Student: The target is peptide methionine sulfoxide reductase from Agrococcus jejuensis, possibly a single domain of it.
Target sequence: MHHDDLDALVDRVPLGWSRHDVDGRAWGLTRVDHAEGRSSTIEGEELGGTGRMSANVWRTASGTHLKPCEMPAEQVLAVLRALPTTD
Starting design: LKELIKKIFEKFKKLIKKFRRKNPKQKKILKSLYYAADLFLSKIESDDTTITETDYIEIFDIPITILKEQGLDEEAEELEELKKELEEVVEKA

This is the structural model for those sequences.
């Protein structure tokens, strides 16, 4: 069982728009950072489908905090966990 | 201390709600600031021990920076004044 650190999950998403394979389906993810990377917005959509994810990420001295946008955290995390790890 | 910090974050939410009504071009980013306050209020209510008094102060600094990035300098000043209230509450404890 893998335990993924939230920072590592966010790091899988490049700044700006990028295309990813998520469990065999094409997704477009968009990452925008604010406050010099202390806040990030990640939005995702399944290309040719109806899948969606949206969340804000806040980085403070105590760690990284995920706030999903009107959806369960599992919906966001499932997409991020399906992304390939960076080499 | 917990109840005082909660009251300050409730004031934060009211300010962001006002900022959202006054600034339609920035409505989306201001909505995210509002929900950030909800996130940290819920961590306070759940007694999340990973959150410290320093974290509460830093949580103000990020939105203040974002407001300045958006050109909302007057709004950033209002949040800075509220941050001073938080600092006084933390300092007295």
């Amino acid at each position: 069982m893998h335990h993924d650190d939230l920072d590592a999950l966010v790091d899988r998403v490049p700044l700006g728009w990028s295309r990813h394979d998520v469990d065999g389906r094409a997704w477009g993810l968009t990452r925008v950072d604010h406050a010099e990377g202390r806040s990030s917005t990640i939005e995702g959509e399944e290309l040719g489908g109806t899948g969606r994810m949206s969340a804000n990420v806040w980085r403070t001295a105590s760690g990284t905090h995920l706030k999903p946008c009107e959806m369960p955290a599992e919906q966001v995390l499932a997409v991020l966990r399906a992304l390939p790890t960076t080499d | 201390l917990k109840e005082l910090i909660k009251k300050i974050f409730e004031k934060f939410k009211k300010l962001i709600k006002k900022f959202r009504r006054k600034n339609p071009k920035q409505k989306k980013i201001l909505k995210s600031l509002y929900y950030a306050a909800d996130l940290f209020l819920s961590k306070i209510e759940s007694d999340d021990t990973t959150i410290t008094e320093t974290d509460y102060i830093e949580i103000f600094d990020i939105p203040i920076t974002i407001l300045k990035e958006q050109g909302l300098d007057e709004e950033a000043e209002e949040l800075e004044e509220l941050k001073k209230e938080l600092e006084e509450v933390v300092e007295k404890a």
Every structure here is modelled, and whether a change strengthens or weakens binding is a computed prediction that no experiment has checked. The first variant makes two changes in the binder's helix 3: aspartate 55 to histidine and glutamate 69 to leucine. How does it do against the starting design?

Tutor: It scores far below, so the starting design remains the parent. There, the binder's Asp55 hydrogen-bonds to the target's Thr60 and Ser62 and to the backbone of Ala61 and Ser62, all at one loop and its edge. The binder's Glu69 hydrogen-bonds to the backbone of Ala35 in another loop. The variant has no reliable modelled pose, so its new contacts can't be read. Both changes remove an acid that was hydrogen-bonding, which probably hurts, but the pair can't be separated here.

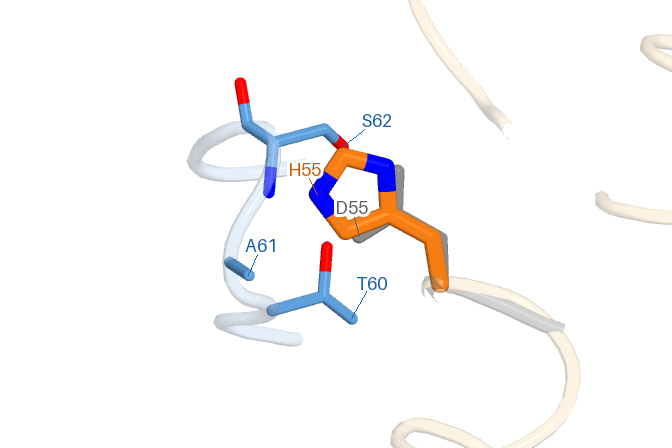
Aspartate 55 to histidine, laid onto the earlier design's pose, with the old side chain gray, the new one orange and the target's Thr60, Ala61 and Ser62 blue. Here and below, any dashes link polar atoms that lie close in one sampled model; the text goes by what most predictions agree on, which may be fewer bonds.

Student: Next, a single change in helix 2: phenylalanine 40 to tyrosine. It only adds a hydroxyl. Does that matter?

Tutor: This variant scores below the parent, and the change is dropped. In the parent, Phe40 lies against the target's His65, ring near ring. No trustworthy pose comes out for the tyrosine version, so the contacts don't show what goes wrong. One possible reading is that the extra polar group is unwelcome at a spot that suits a plain aromatic ring.

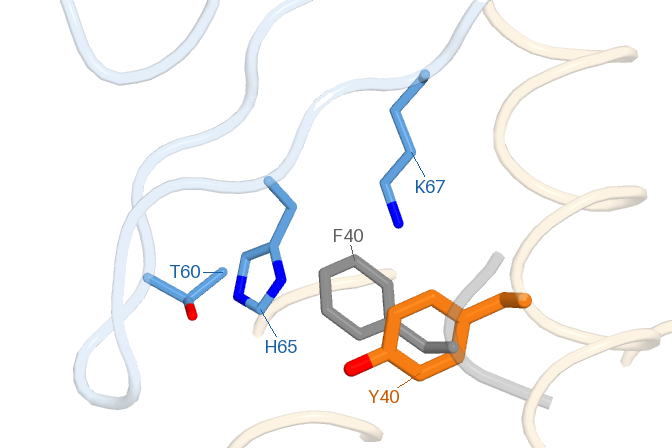
Phenylalanine 40 to tyrosine, with the target's Thr60, His65 and Lys67.

Student: Now two changes together: isoleucine 51 to asparagine, in the loop before helix 3, and isoleucine 62 to phenylalanine, within helix 3.

Tutor: Together they score below the parent, which stays as it is. Ile51 has only a faint touch on the target's Ser62 and His65, while Ile62 sits firmly against Arg38 and Trp58. The variant's pose is again too uncertain to read. Phenylalanine is bulkier than isoleucine and may crowd position 62, but the asparagine could equally be at fault.

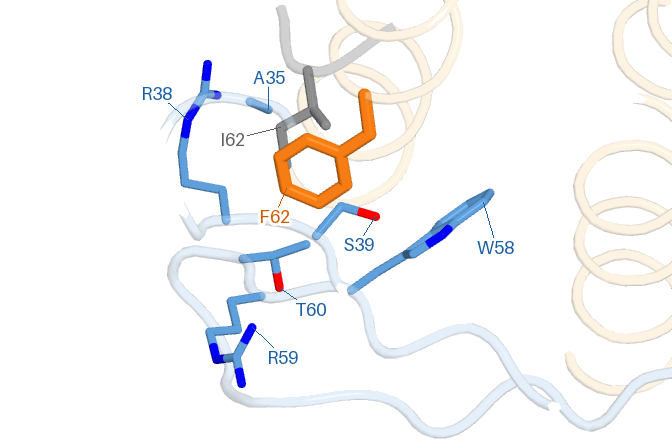
Isoleucine 62 to phenylalanine, with the target's Ala35, Arg38, Ser39, Trp58, Arg59 and Thr60.

Student: Glutamate 58 to aspartate, in helix 3. The charge is kept and the side chain gets shorter. What happens?

Tutor: It scores far above the parent and becomes the new parent. Oddly, the contacts at position 58 read the same before and after: the side chain rests against the target's Thr60 and hydrogen-bonds to the backbone of Ala61. The one listed gain is nearby, where the binder's Thr54 now touches Ala61. Perhaps the shorter acid fits this loop more comfortably, but the contacts alone don't account for so large a rise.

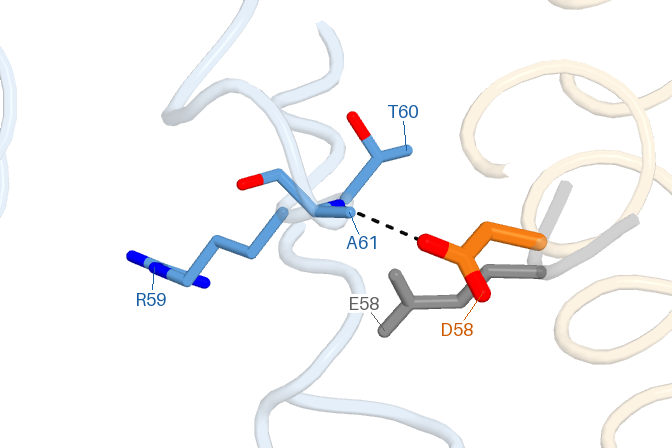
Glutamate 58 to aspartate, with the target's Arg59, Thr60 and Ala61.

Student: Then what about the reverse swap at the neighbouring acid, aspartate 55 to glutamate?

Tutor: That one scores below the parent, so Asp55 stays. Glu55 still hydrogen-bonds to the target's Thr60 and Ser62 and to the backbone of Ser62, but no longer to the backbone of Ala61. Around it, Phe40 loses His65, Thr54 loses Ala61, and Asp58 loses its packing against Thr60. The longer side chain probably upsets a snug arrangement, since the charge itself hasn't changed.

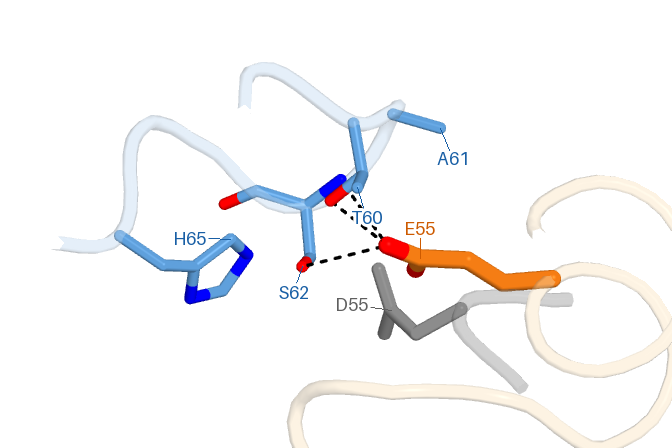
Aspartate 55 to glutamate, with the target's Thr60, Ala61, Ser62 and His65.

Student: Two changes in helix 2 now, one turn apart: tyrosine 35 to aspartate and leucine 39 to tyrosine.

Tutor: The pair scores below the parent and isn't kept. Tyr35 had rested against the target's Lys67 and Glu70, with a hydrogen bond to Glu70; Asp35 only grazes Lys67. Tyr39 keeps leucine's contact with Lys67 and adds His65, yet the binder's Lys43 loses that same His65. Thr54 also leaves Ala61, and Ile66 leaves Trp58, though Pro63 reaches Trp58. The larger Tyr39 may be displacing Lys43, but this variant can't say which change costs more.

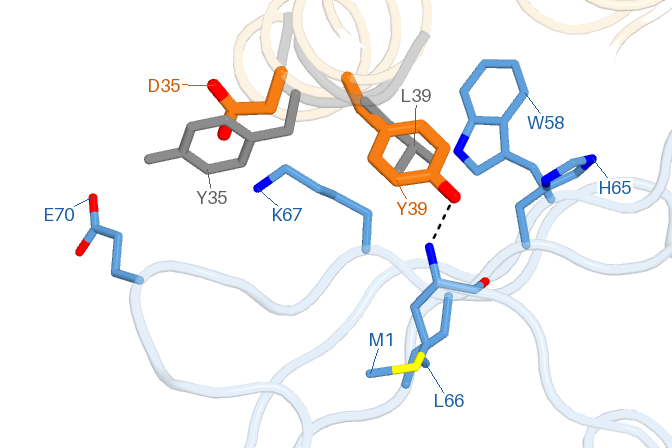
Tyrosine 35 to aspartate and leucine 39 to tyrosine, with the target's Met1, Trp58, His65, Leu66, Lys67 and Glu70.

Student: Serine 32 to asparagine, also in helix 2?

Tutor: This scores above the parent and is carried forward, so the parent now has Asn32 along with Asp58. Ser32 hardly reaches the target's Asn56 and Trp58. Asn32 lies against Asn56 and hydrogen-bonds to it. The likely reason is simple: a longer polar side chain meets a polar partner that serine is too short to engage.

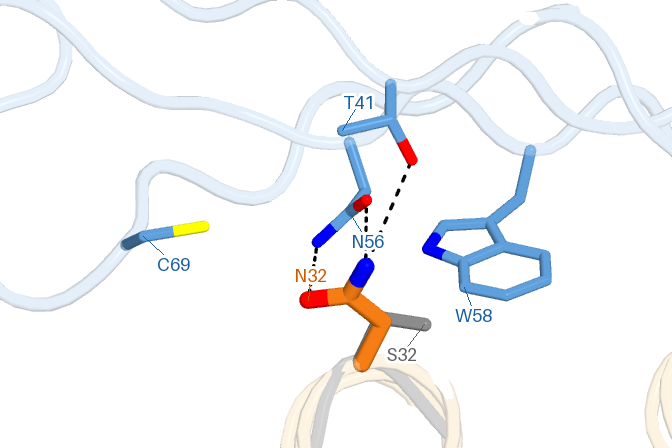
Serine 32 to asparagine, with the target's Thr41, Asn56, Trp58 and Cys69.

Student: Glutamine 70 to phenylalanine, towards the end of the contact stretch of helix 3. Is there room for a new aromatic contact?

Tutor: There is, but the variant scores far below the parent and is set aside. Gln70 has no lasting contact with the target, whereas Phe70 settles against His34. Meanwhile the binder's Tyr35 loses its packing on Glu70, and Asp55 loses its packing on Thr60. A big greasy ring may shift the way the binder sits, so one gained contact doesn't pay for itself.

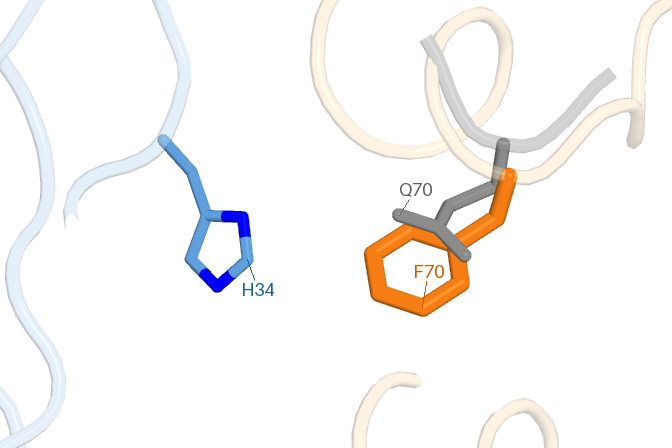
Glutamine 70 to phenylalanine, with the target's His34.

Student: Leucine 39 to tyrosine comes up again, this time alone.

Tutor: Alone, it scores far below the parent, and leucine stays. Tyr39 touches both His65 and Lys67 of the target, where Leu39 touches only Lys67. The binder's Thr50 also gains a hydrogen bond from its backbone to Ser62, and Pro63 reaches Trp58. Against that, Lys43 loses His65, Tyr35 loses Glu70 and Thr54 loses Ala61. So tyrosine is a poor choice here even without the change at 35, probably because its bulk takes His65 at its neighbours' expense.

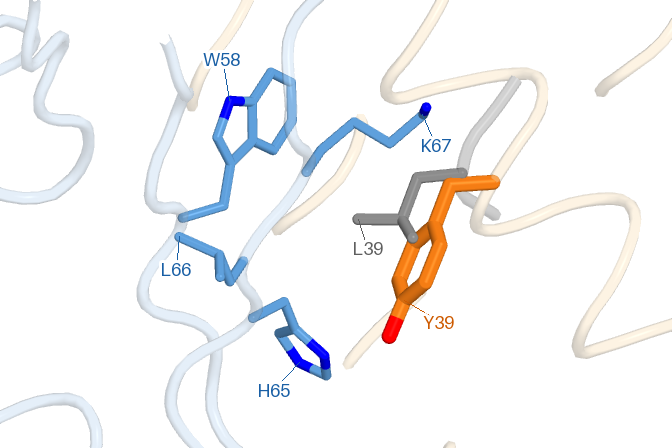
Leucine 39 to tyrosine, with the target's Trp58, His65, Leu66 and Lys67.

Student: Here is one away from the interface: phenylalanine 12 to tryptophan, in helix 1.

Tutor: It scores below the parent, so Phe12 remains. Neither side chain has a lasting contact with the target. The differences appear elsewhere: Phe40 gains Thr60, while Tyr35 loses Glu70, Thr54 loses Ala61, and Asp55 loses its hydrogen bond to Thr60. The larger tryptophan might disturb how the binder's own helices pack, but the contacts don't prove it.

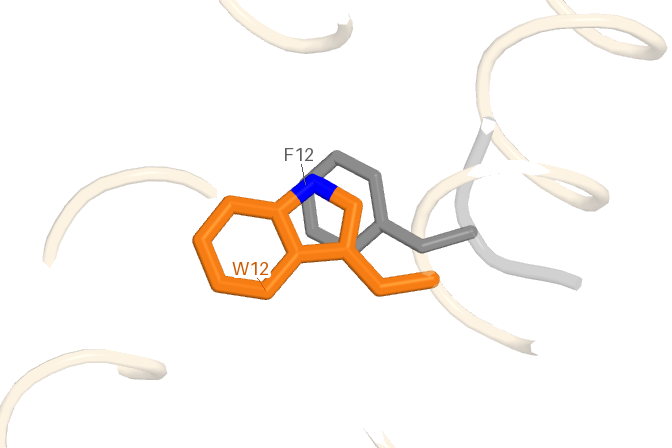
Phenylalanine 12 to tryptophan, with no target residue close enough to be drawn.

Student: Isoleucine 66 to threonine, back in helix 3?

Tutor: That variant scores far below the parent and goes no further. Ile66 lies against both His34 and Trp58 of the target; Thr66 keeps His34 but loses Trp58. Pro63 picks up Trp58, yet Ile59 lets go of Thr60. Threonine is more polar than isoleucine, which probably makes it a weaker partner for a large aromatic surface.

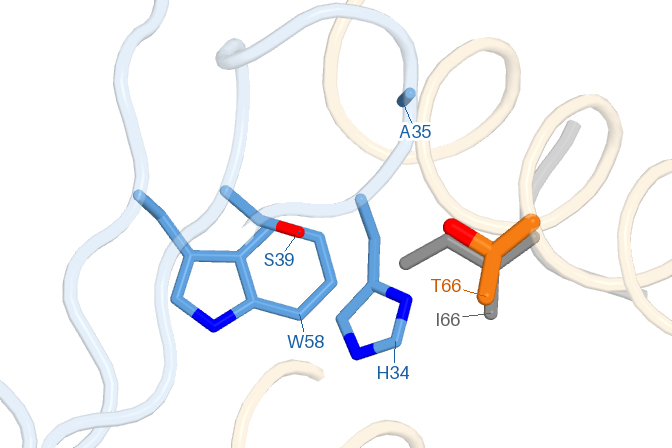
Isoleucine 66 to threonine, with the target's His34, Ala35, Ser39 and Trp58.

Student: Now leucine 39 to tyrosine again, paired with threonine 54 to glutamine.

Tutor: The pair scores far below the parent. Gln54 still touches the target's Ala61, just as Thr54 does. Tyr39 again covers His65 and Lys67, and again Lys43 loses His65; Tyr35 also loses Lys67, and Ile59 loses Thr60, while Pro63 gains Trp58. Tyr39 is already predicted to be harmful alone, so what the glutamine adds or costs stays unknown.

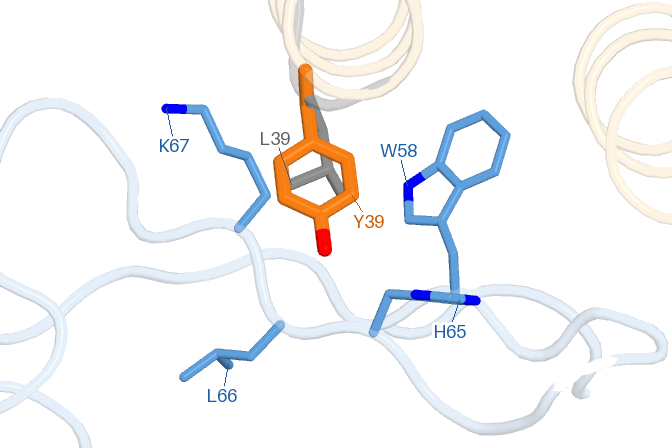
Leucine 39 to tyrosine, from the variant that also changes threonine 54, with the target's Trp58, His65, Leu66 and Lys67.

Student: Glutamate 69 to glycine, on its own?

Tutor: It scores below the parent, and Glu69 is retained. The glutamate hydrogen-bonds to the backbone of the target's Ala35. Glycine has no side chain to do that, and no steady contact replaces it. Losing that bond is the likeliest cause.

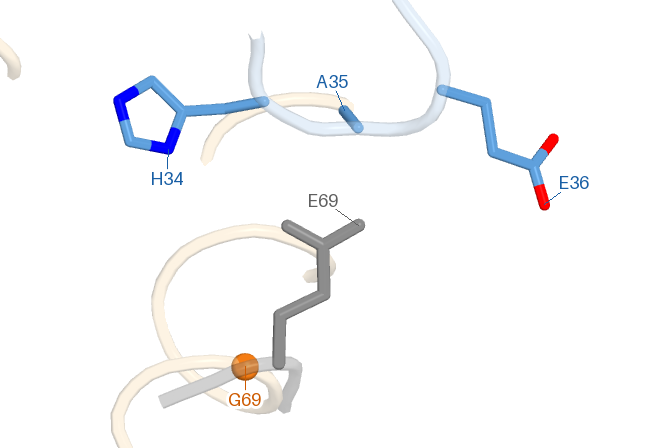
Glutamate 69 to glycine, with the target's His34, Ala35 and Glu36.

Student: Leucine 39 to tyrosine with a different companion, threonine 65 to valine?

Tutor: Once more the score is far below the parent. Thr65 rests against the target's Ala35 and hydrogen-bonds to Arg38; Val65 keeps the first contact but has no polar group for the second. Tyr39 brings the same trade as before, with His65 gained there and lost at Lys43. Tyr35 loses Lys67 and Ile59 loses Thr60, while Pro63 gains Trp58. The valine may well hurt, but it is never tried without Tyr39.

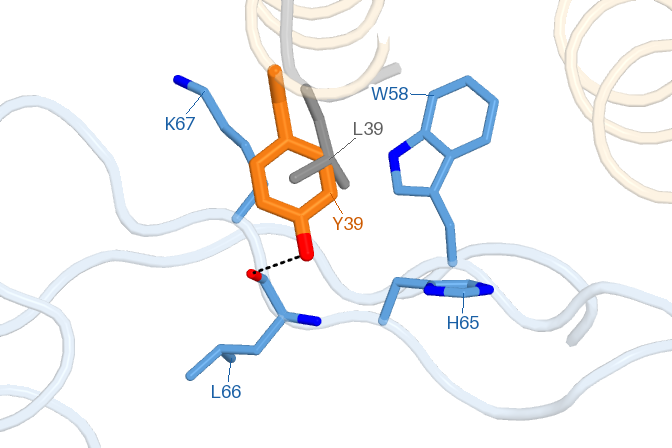
Leucine 39 to tyrosine, from the variant that also changes threonine 65, with the target's Trp58, His65, Leu66 and Lys67.

Student: Position 58 returns: aspartate 58 to phenylalanine.

Tutor: This scores far below the parent, so the aspartate stays. Asp58 rests against Thr60 and hydrogen-bonds to the backbone of Ala61. With phenylalanine the modelled pose can't be trusted, so there are no new contacts to compare. Still, a greasy ring can't replace the acid's hydrogen bond, which probably matters.

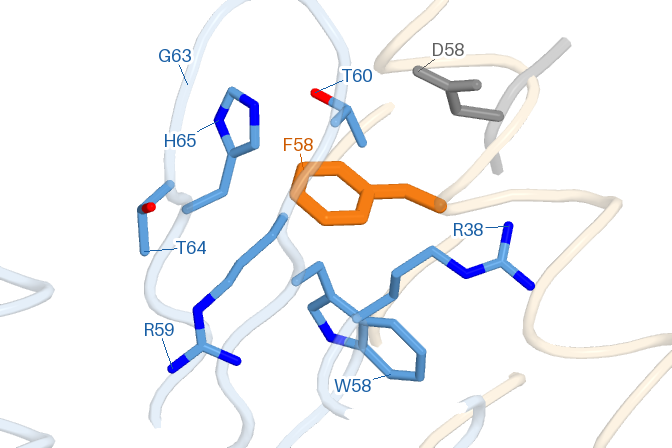
Aspartate 58 to phenylalanine, laid onto the earlier design's pose, with the target's Arg38, Trp58, Arg59, Thr60, Gly63, Thr64 and His65.

Student: Isoleucine 29 to glutamate, near the start of helix 2's contacts?

Tutor: It scores below the parent and isn't adopted. Ile29 lies against the target's His34, but Glu29 holds no steady contact, and Ile59 loses Thr60 as well. A charged side chain probably gives up the greasy contact without finding a partner of its own.

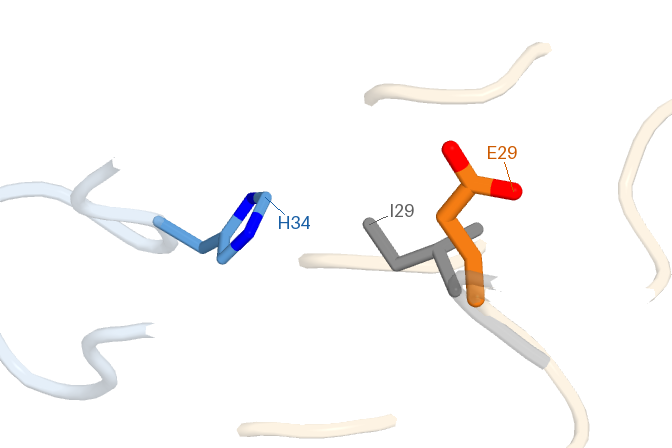
Isoleucine 29 to glutamate, with the target's His34.

Student: Tyrosine 35 to aspartate again, now with serine 46 to glutamate, further along helix 2.

Tutor: The pair scores above the parent and is carried forward. Asp35 keeps contact with the target's Lys67 but gives up Tyr35's packing and hydrogen bond at Glu70. Position 46 has no steady contact with the target before or after. An acid beside a lysine is a sensible match of charge, but the two changes arrive together, so neither can claim the gain.

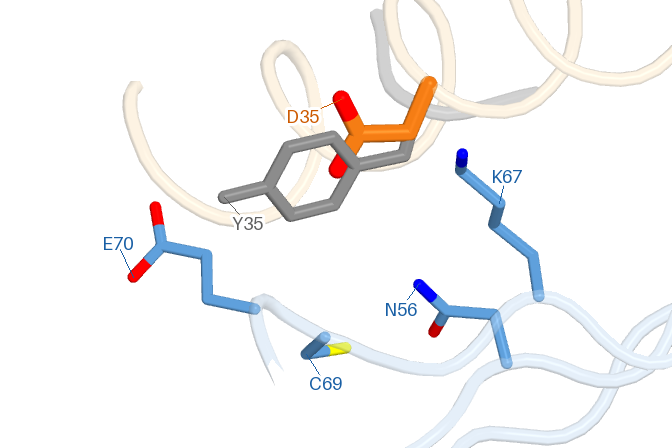
Tyrosine 35 to aspartate, with the target's Asn56, Lys67, Cys69 and Glu70.

Student: Where does that leave the design?

Tutor: That was the last variant, so this parent is the best overall, predicted to be far above the start. It carries Asn32, Asp35, Glu46 and Asp58.
Final design: LKELIKKIFEKFKKLIKKFRRKNPKQKKILKNLYDAADLFLSKIEEDDTTITETDYIDIFDIPITILKEQGLDEEAEELEELKKELEEVVEKA

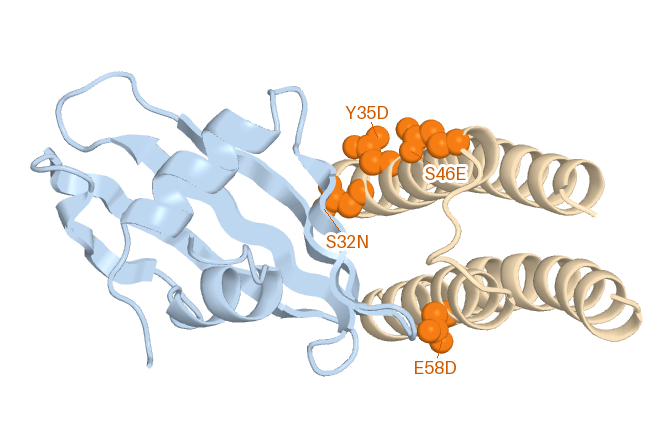
The whole final complex, target pale blue and binder pale orange, with the side chains that differ from the start as orange spheres.

Student: So what does this target want from a binder?

Tutor: The predictions favor short acids at 55 and 58, facing the loop around Thr60, Ala61 and Ser62. Glutamate scores lower than aspartate at both, and phenylalanine at 58 does far worse. Glu69 is worth keeping for the backbone of Ala35.

Around His34 and Trp58, they favor greasy, branched side chains: Ile29 and Ile66 both lose out to more polar replacements. Ile62 probably belongs with them, though its only test came with a second change. At 40, a plain phenylalanine against His65 is preferred to tyrosine.

Position 39 wants leucine. Tyrosine there does far worse alone, and no pairing that includes it beats its parent. At 32, asparagine suits Asn56. Aspartate at 35 is promising beside Lys67, but it has succeeded only together with Glu46. Lys28 and Lys31 form modelled salt bridges with Glu43 and Glu70; they are never varied, so keeping them is merely prudent.

What to avoid is bulk added for its own sake. Phe70 and Tyr39 each gain a contact and still score far lower, and Trp12 scores lower without touching the target at all.